Engineer: The target is a small CPxCG-related zinc finger protein from Porphyromonadaceae.

Target sequence: MRAHRPLNFSFAEKPVNCPACGKNSVVDVVYAPMDEATAEAVRQGKLIQGNEDPSAPHPCWGCTSCGTVFFCEE

Starting nanobody, numbered sequentially along the chain: QVQLVESGGGLVQAGGSLRLSCAASRRYFTYYPMAWFRQAPGKEREFVAKISRKGRRTTYGDSVKGRFTISRDNAEYLVYLQMDSLKPEDTAVYYCAAAYPSDTSTDPSKYPYWGQGTQVTVSS

Folding the sequences together gives this model.
């Protein structure tokens, strides 16, 4: 049974391992439009393309293994 | 294509003040921490100041602490550098840069996005 995640994690620095699943799969989220370099990095699992829509949440990192996203402390 | 544009540089006497502006062309730069770097002739780029994506946290290089203030206006896609008590040693090209949203580094090699720079010259 997959647990719900009602709260977003916030961190001062990029987690080394995913705090949700423990795997070393935490990568940066970018909001620039998908150009070829960004698309290649996303395909290689080195970046996550974020949603730039102002109404969307804007996490700083995500885990490519479990899909959990993480926010920067402000 | 350049999406960060600096302005406000010029010639000023020592002890004077200048305010630099960095205009971002796209809203998504408001999701990024921003920084100012500078480069004097024959020297490596030096970290000047950085500001978090919402503007609540700032960090300064030791040589400018207490004299320079970084701020941002996310509604207008602007980042500012207020430079007070200027010294001849502050003479440089000043660059606006953006990191990945999470990056807190002061190392210029960690910044993927750069403006073209604005010249600041401080005369004795």
């Amino acid at each position: 049974m997959r647990a719900h995640r009602p709260l977003n994690f916030s961190f001062a620095e990029k987690p080394v391992n995913c705090p949700a699943c423990g795997k070393n799969s935490v990568v940066d989220v970018v909001y620039a439009p998908m150009d070829e370099a960004t698309a290649e990095a996303v395909r290689q699992g080195k970046l996550i393309q974020g949603n730039e829509d102002p109404s969307a949440p804007h996490p700083c990192w995500g885990c490519t293994s479990c899909g959990t996203v993480f926010f920067c402390e402000e | 294509q350049v999406q960060l544009v600096e302005s406000g540089g010029g010639l000023v006497q020592a002890g004077g003040s200048l305010r630099l502006s960095c205009a971002a062309s796209r809203r998504y730069f408001t999701y990024y921490p921003m920084a100012w770097f500078r480069q004097a002739p024959g020297k490596e780029r030096e970290f000047v100041a950085k500001i978090s994506r919402k503007g609540r946290r700032t960090t300064y290089g030791d040589s400018v602490k207490g004299r320079f203030t970084i701020s941002r206006d996310n509604a207008e896609y602007l980042v500012y550098l207020q430079m007070d008590s200027l010294k001849p040693e502050d003479t440089a090209v000043y660059y606006c840069a953006a990191a990945y949203p999470s990056d807190t580094s002061t190392d210029p090699s960690k910044y993927p996005y750069w403006g073209q720079g604005t010249q600041v010259t401080v005369s004795s």

Analyst: Every verdict on binding here is computed from predicted structures, and nothing is measured.

Engineer: The binder's Arg53, in CDR2, hydrogen-bonds to the backbone of target His58 and rests against target Cys60. Is the Arg53Tyr mutant predicted to bind more strongly?

Analyst: No, it is predicted to bind more weakly, so Arg53 stays. The mutant has no reliable placement on the target, but a rigid ring probably cannot reproduce arginine's flexible reach to that backbone.

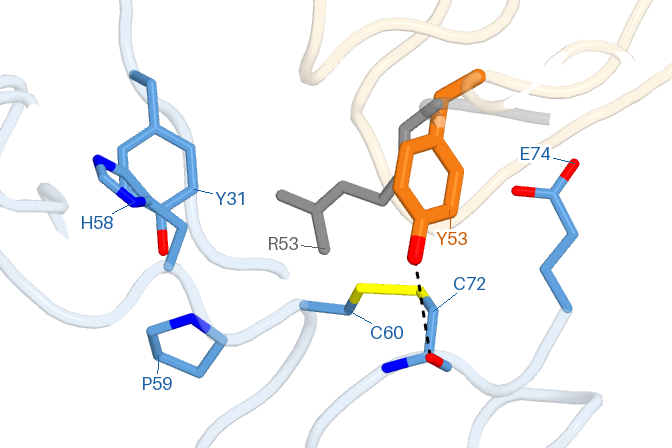
Arg53Tyr near target His58, Cys60 and Cys72, with the old side chain in gray, the new one in orange and target residues in blue. In every panel, a dashed line is a polar contact in that particular model; the text counts only contacts that most of the models share.

Engineer: Arg53Phe+Thr104Ser replaces the same arginine, along with a CDR3 threonine that only grazes target Ala12. Does that make a better or a worse binder?

Analyst: A worse one, by prediction, and its contacts are uncertain. Phenylalanine's side chain cannot donate the hydrogen bond to target His58, which may matter, though the effects of the two swaps cannot be separated.

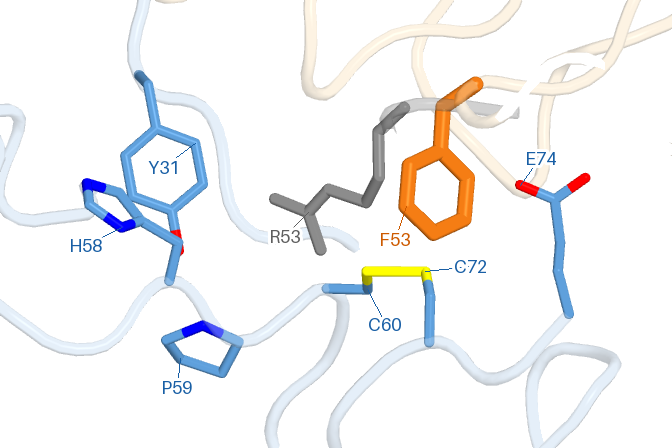
The Arg53Phe swap with target His58, Cys60 and Cys72.

Engineer: The binder's Arg26, in CDR1, has no consistent contact, while its Tyr100, in CDR3, lies against target Asp28, Val30 and Leu47. Does Arg26Phe+Tyr100Phe bind more tightly than the starting design?

Analyst: No, it is modelled as binding less tightly, with no dependable picture of the complex. Losing either a positive charge or the tyrosine hydroxyl could be responsible.

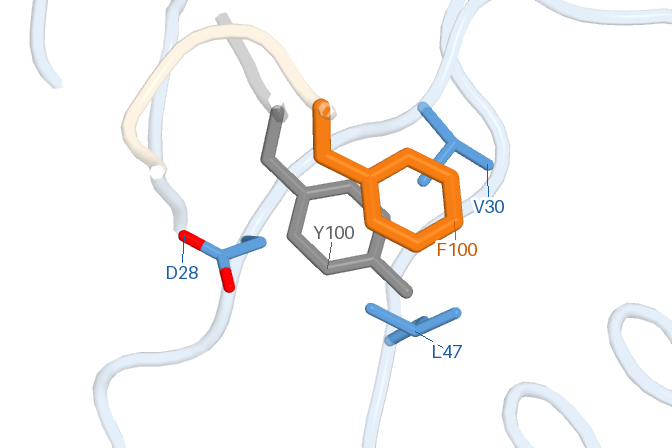
The Tyr100Phe swap with target Asp28, Val30 and Leu47.

Engineer: The binder's Tyr32, in CDR1, touches target Tyr31 and hydrogen-bonds to the target backbone at Tyr31 and Ala32. Its Ser52, in CDR2, hydrogen-bonds to target Glu74. Can I order Tyr32Phe+Ser52Tyr without worrying about losing binding?

Analyst: No, binding is expected to drop. The geometry is unresolved, but the first swap removes a hydrogen-bonding hydroxyl and the second may crowd target Glu74. Either could be costly.

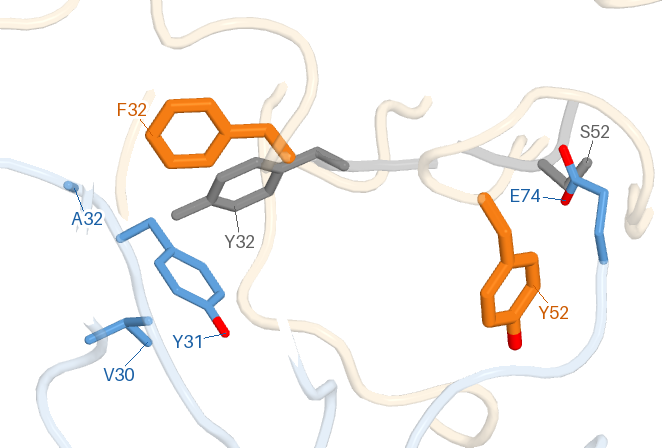
Tyr32Phe+Ser52Tyr with target Tyr31, Ala32 and Glu74.

Engineer: Tyr32His+Arg53Phe changes the binder residues that bond to the target backbone at Tyr31, Ala32 and His58. Is this mutant a stronger binder?

Analyst: No, it is predicted to be far weaker, and it finds no convincing position. Disturbing two backbone anchors at once is a plausible cause. The starting sequence remains the best design so far.

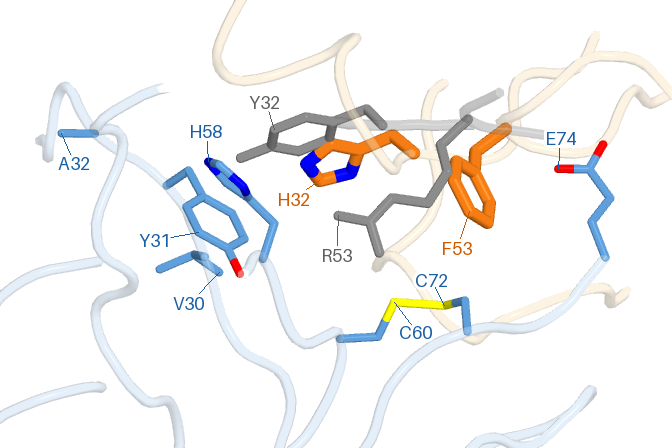
Tyr32His+Arg53Phe with target Tyr31, Ala32, His58 and Cys60.

Engineer: Tyr100Ile removes the binder's ring from its place against target Asp28, Val30 and Leu47. Is it predicted to bind more strongly?

Analyst: Yes, the prediction is stronger binding, and Tyr100Ile is carried forward. Ile100 itself makes no steady contact in this model. Elsewhere, binder Arg57 gains a hydrogen bond to the backbone of target Glu74, and binder Pro101 loses touch with target Val29. A smaller nonpolar side chain may let the loops settle better, but the contacts do not clearly explain the gain.

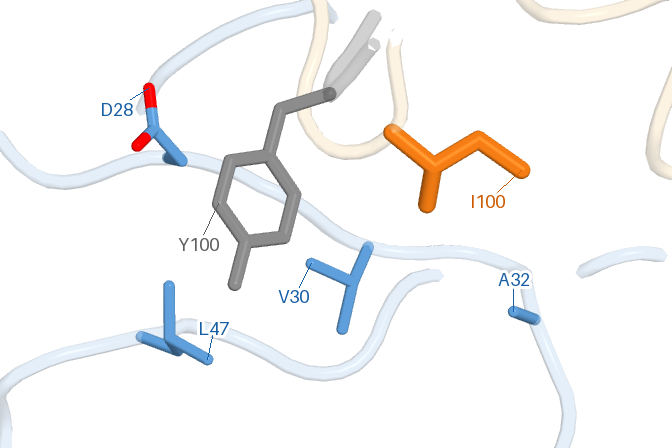
Tyr100Ile with target Asp28, Val30, Ala32 and Leu47.

Engineer: The binder's own Tyr31, in CDR1, nestles among target Tyr31, Glu52 and His58, hydrogen-bonding to that histidine and to the glutamate's backbone. Does Tyr31Phe make the best design so far better or worse?

Analyst: Much worse, in the prediction. No trustworthy arrangement emerges, but only the hydroxyl is removed, which suggests that its hydrogen bonds matter greatly.

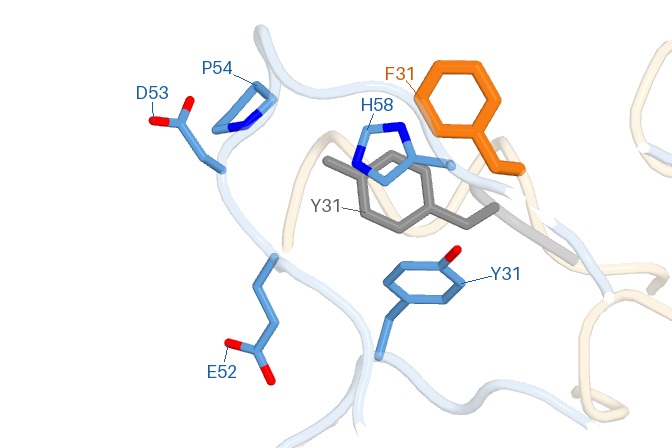
Binder Tyr31Phe with target Tyr31, Glu52 and His58.

Engineer: Tyr31Ser keeps a hydroxyl at that binder position and drops the ring that touches those target residues. Does it bind more tightly than the best design so far?

Analyst: No, computed binding is far less tight, and the new contacts cannot be assigned. Serine is probably too short to reach the same partners. Together, the two mutants suggest that this site needs both ring and hydroxyl.

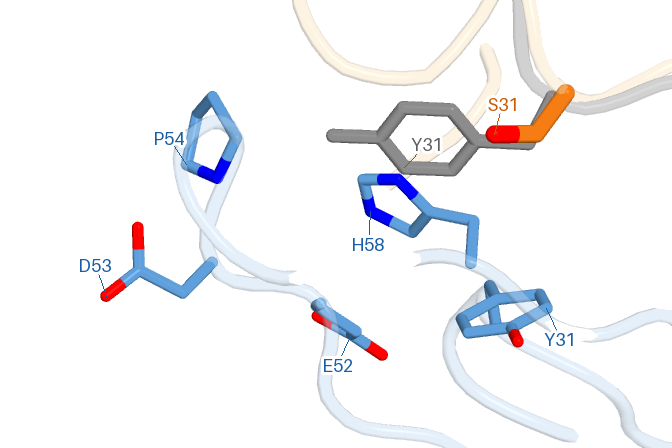
Binder Tyr31Ser with target Tyr31, Glu52 and His58.

Engineer: Binder Arg53 now sits against target His58, Cys60 and Cys72, still bonded to the histidine's backbone. Can I order Arg53Lys without losing binding?

Analyst: No, binding is expected to fall sharply, and the complex is poorly defined. Lysine keeps the charge, so the site seems to depend on arginine's longer reach or its flat guanidinium group, which can both pack and donate hydrogen bonds.

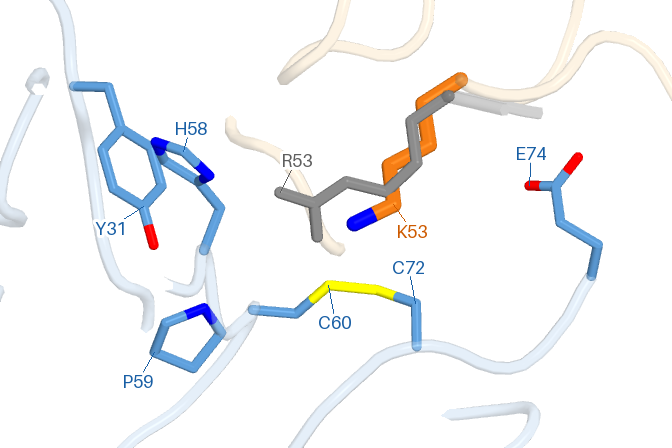
Arg53Lys with target His58, Cys60 and Cys72.

Engineer: Binder Ile100 has no regular partner on the target. Is the Ile100Asn mutant a stronger binder?

Analyst: No, it is predicted to be much weaker, with no clear binding mode. Asparagine is similar in size but polar, so simply shrinking the original tyrosine seems insufficient. A compact hydrophobic residue may help shape CDR3.

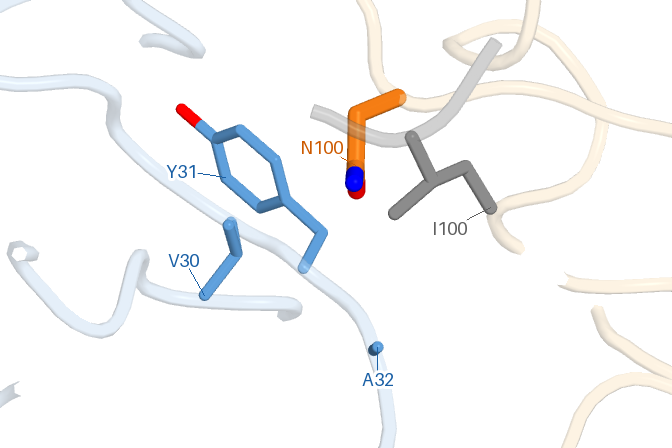
Ile100Asn with target Val30, Tyr31 and Ala32.

Engineer: Binder Lys54, in CDR2, leans on target Glu74 and hydrogen-bonds to it through its own backbone. Is Lys54Leu predicted to bind more strongly?

Analyst: No, far more weakly according to the prediction, which cannot place it reliably. Target Glu74 ends the chain beside another glutamate, and leucine probably suits that acidic spot less well than a positive side chain does.

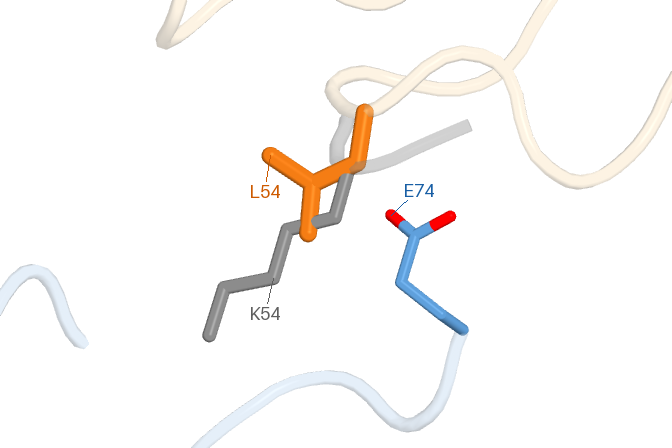
Lys54Leu with target Glu74.

Engineer: Binder Ser52 hydrogen-bonds to target Glu74, and Pro101, in CDR3, now rests on target Asp28. Does Ser52Ala+Pro101Lys give a better or a worse binder?

Analyst: A far better one, as modelled, so both swaps join Tyr100Ile. Ala52 sits against target Glu74, while Lys101 just brushes target Asp28. Binder Arg53 gains contact with Glu74, and binder Lys54 and Gly55 form backbone-to-backbone hydrogen bonds with it, replacing Lys54's earlier bond. Arg53 leaves target Cys60, and binder Tyr32 loses its bond to target Ala32.

Alanine may let CDR2 fit more closely around the end of the target chain, while lysine may free the CDR3 backbone and add favorable charge. Neither swap can take the credit alone.

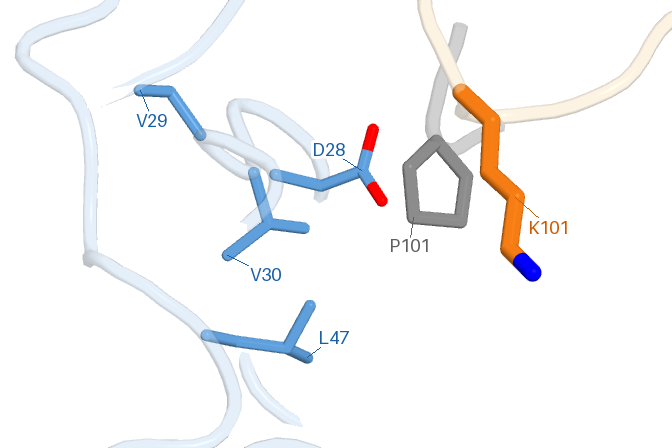
The Pro101Lys swap with target Asp28, Val29, Val30 and Leu47.

Engineer: Binder Arg56, in CDR2, meets target Glu74 through packing, a salt bridge and a bond between backbones. Does Arg56Lys bind more tightly than the best design so far?

Analyst: No, it is predicted to bind about as tightly, so Arg56 stays. Lysine preserves all those interactions, although binder Arg53 loses its contact with target Glu74. Either long, positive side chain seems adequate here.

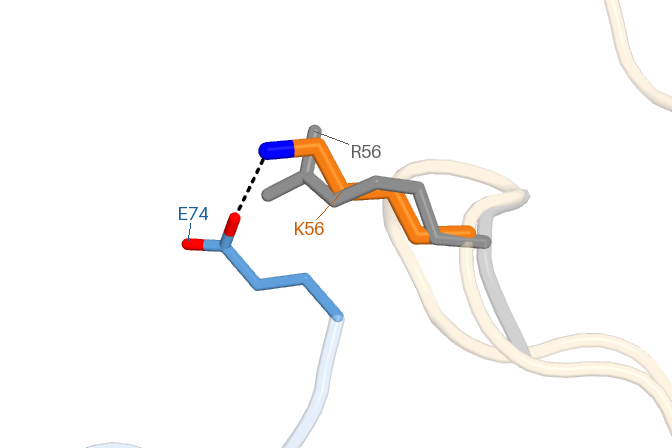
Arg56Lys with target Glu74.

Engineer: Binder Ala52 touches target Glu74. Asp103, in CDR3, bonds to the backbone of target Lys14 and lies against target Trp61, close to the like charge of target Asp28. Can I order Ala52Lys+Asp103Pro without risking binding?

Analyst: No, a large drop is expected, and where this mutant would sit is unclear. Lysine may be too bulky at 52, as tyrosine may be. Proline removes the possible charge repulsion, but could cost the hydrogen bond and distort the loop. Either swap might be to blame.

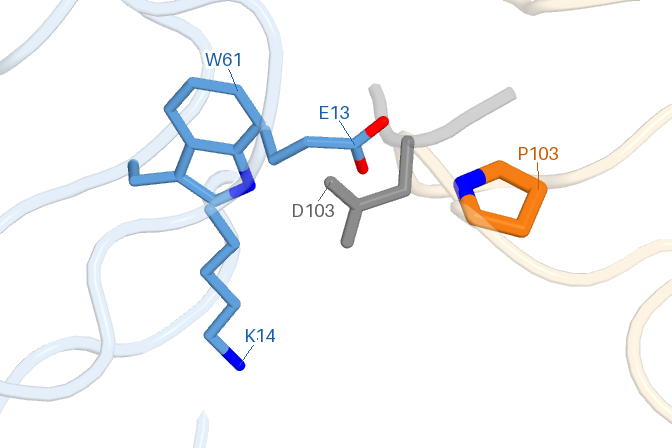
The Asp103Pro swap with target Glu13, Lys14 and Trp61.

Engineer: Binder Lys101 makes only glancing contact with target Asp28. Is Lys101Arg a stronger binder?

Analyst: No, it is computed to be weaker, so Lys101 stays. Arginine does form a salt bridge with target Asp28, which leaves the loss unexplained by the contacts. An attractive new pairing need not improve the whole interface.

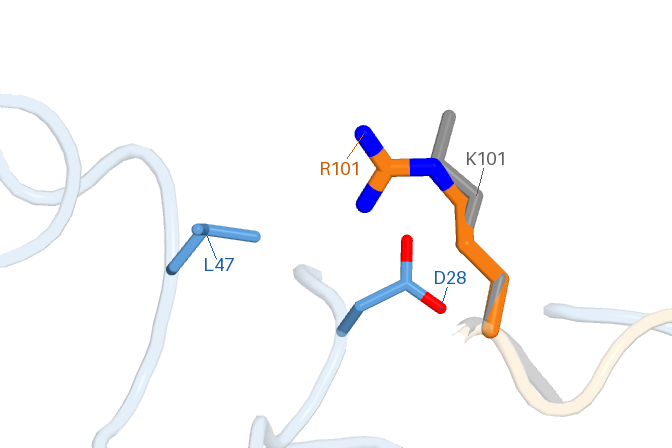
Lys101Arg with target Asp28 and Leu47.

Engineer: Lys54Arg+Lys101Gly changes one binder lysine that touches target Glu74 and bonds to its backbone, and another that skims target Asp28. Is it predicted to bind more strongly?

Analyst: No, predicted binding is far weaker, and the structure is too uncertain to read. Arginine might fit poorly in the CDR2 turn, or glycine might leave CDR3 too flexible.

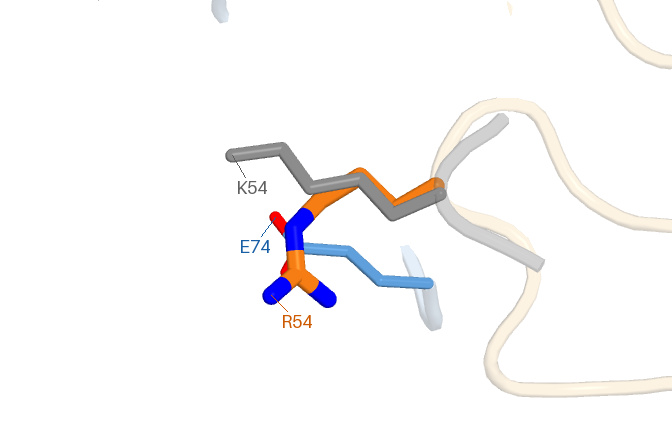
The Lys54Arg swap, laid onto the earlier design's pose, with target Glu74.

Engineer: Which design comes out best overall?

Analyst: The one carrying Ser52Ala+Tyr100Ile+Pro101Lys. It is predicted to bind far better than the start, with moderate confidence in its modelled interface.

Final sequence: QVQLVESGGGLVQAGGSLRLSCAASRRYFTYYPMAWFRQAPGKEREFVAKIARKGRRTTYGDSVKGRFTISRDNAEYLVYLQMDSLKPEDTAVYYCAAAIKSDTSTDPSKYPYWGQGTQVTVSS

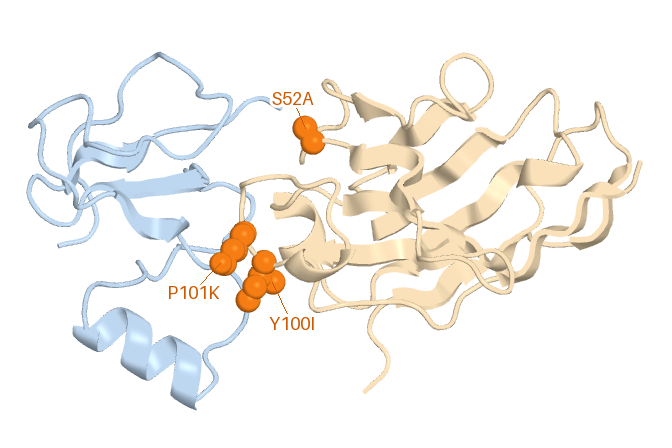
The whole final complex, with the target in pale blue, the binder in pale orange and the side chains of Ser52Ala+Tyr100Ile+Pro101Lys as orange spheres.

Engineer: What does this target want from a binder?

Analyst: The predictions favor a positive CDR2 around the target's acidic end. The backbones of binder Lys54, Gly55 and Arg56 hold target Glu74, and binder Arg57 forms a salt bridge with target Glu73. They favor arginine specifically at 53, lysine at 54, either of those at 56, and probably a small residue at 52.

In CDR1, they favor tyrosine at 31, with ring and hydroxyl engaging target Glu52 and His58. Binder Tyr28 and Tyr32 add contacts around target Tyr31. In CDR3, they favor compact, hydrophobic Ile100, which touches target Ala32 in the final model, and lysine over arginine at 101, while binder Ser102 and Asp103 lie against target Trp61.

They argue against aromatics or lysine at binder position 53, phenylalanine or serine at 31, leucine at 54 and asparagine at 100. Bulk at 52, replacing Tyr32, arginine at 54, glycine at 101 and proline at 103 also look unfavorable, though that evidence comes only from paired swaps.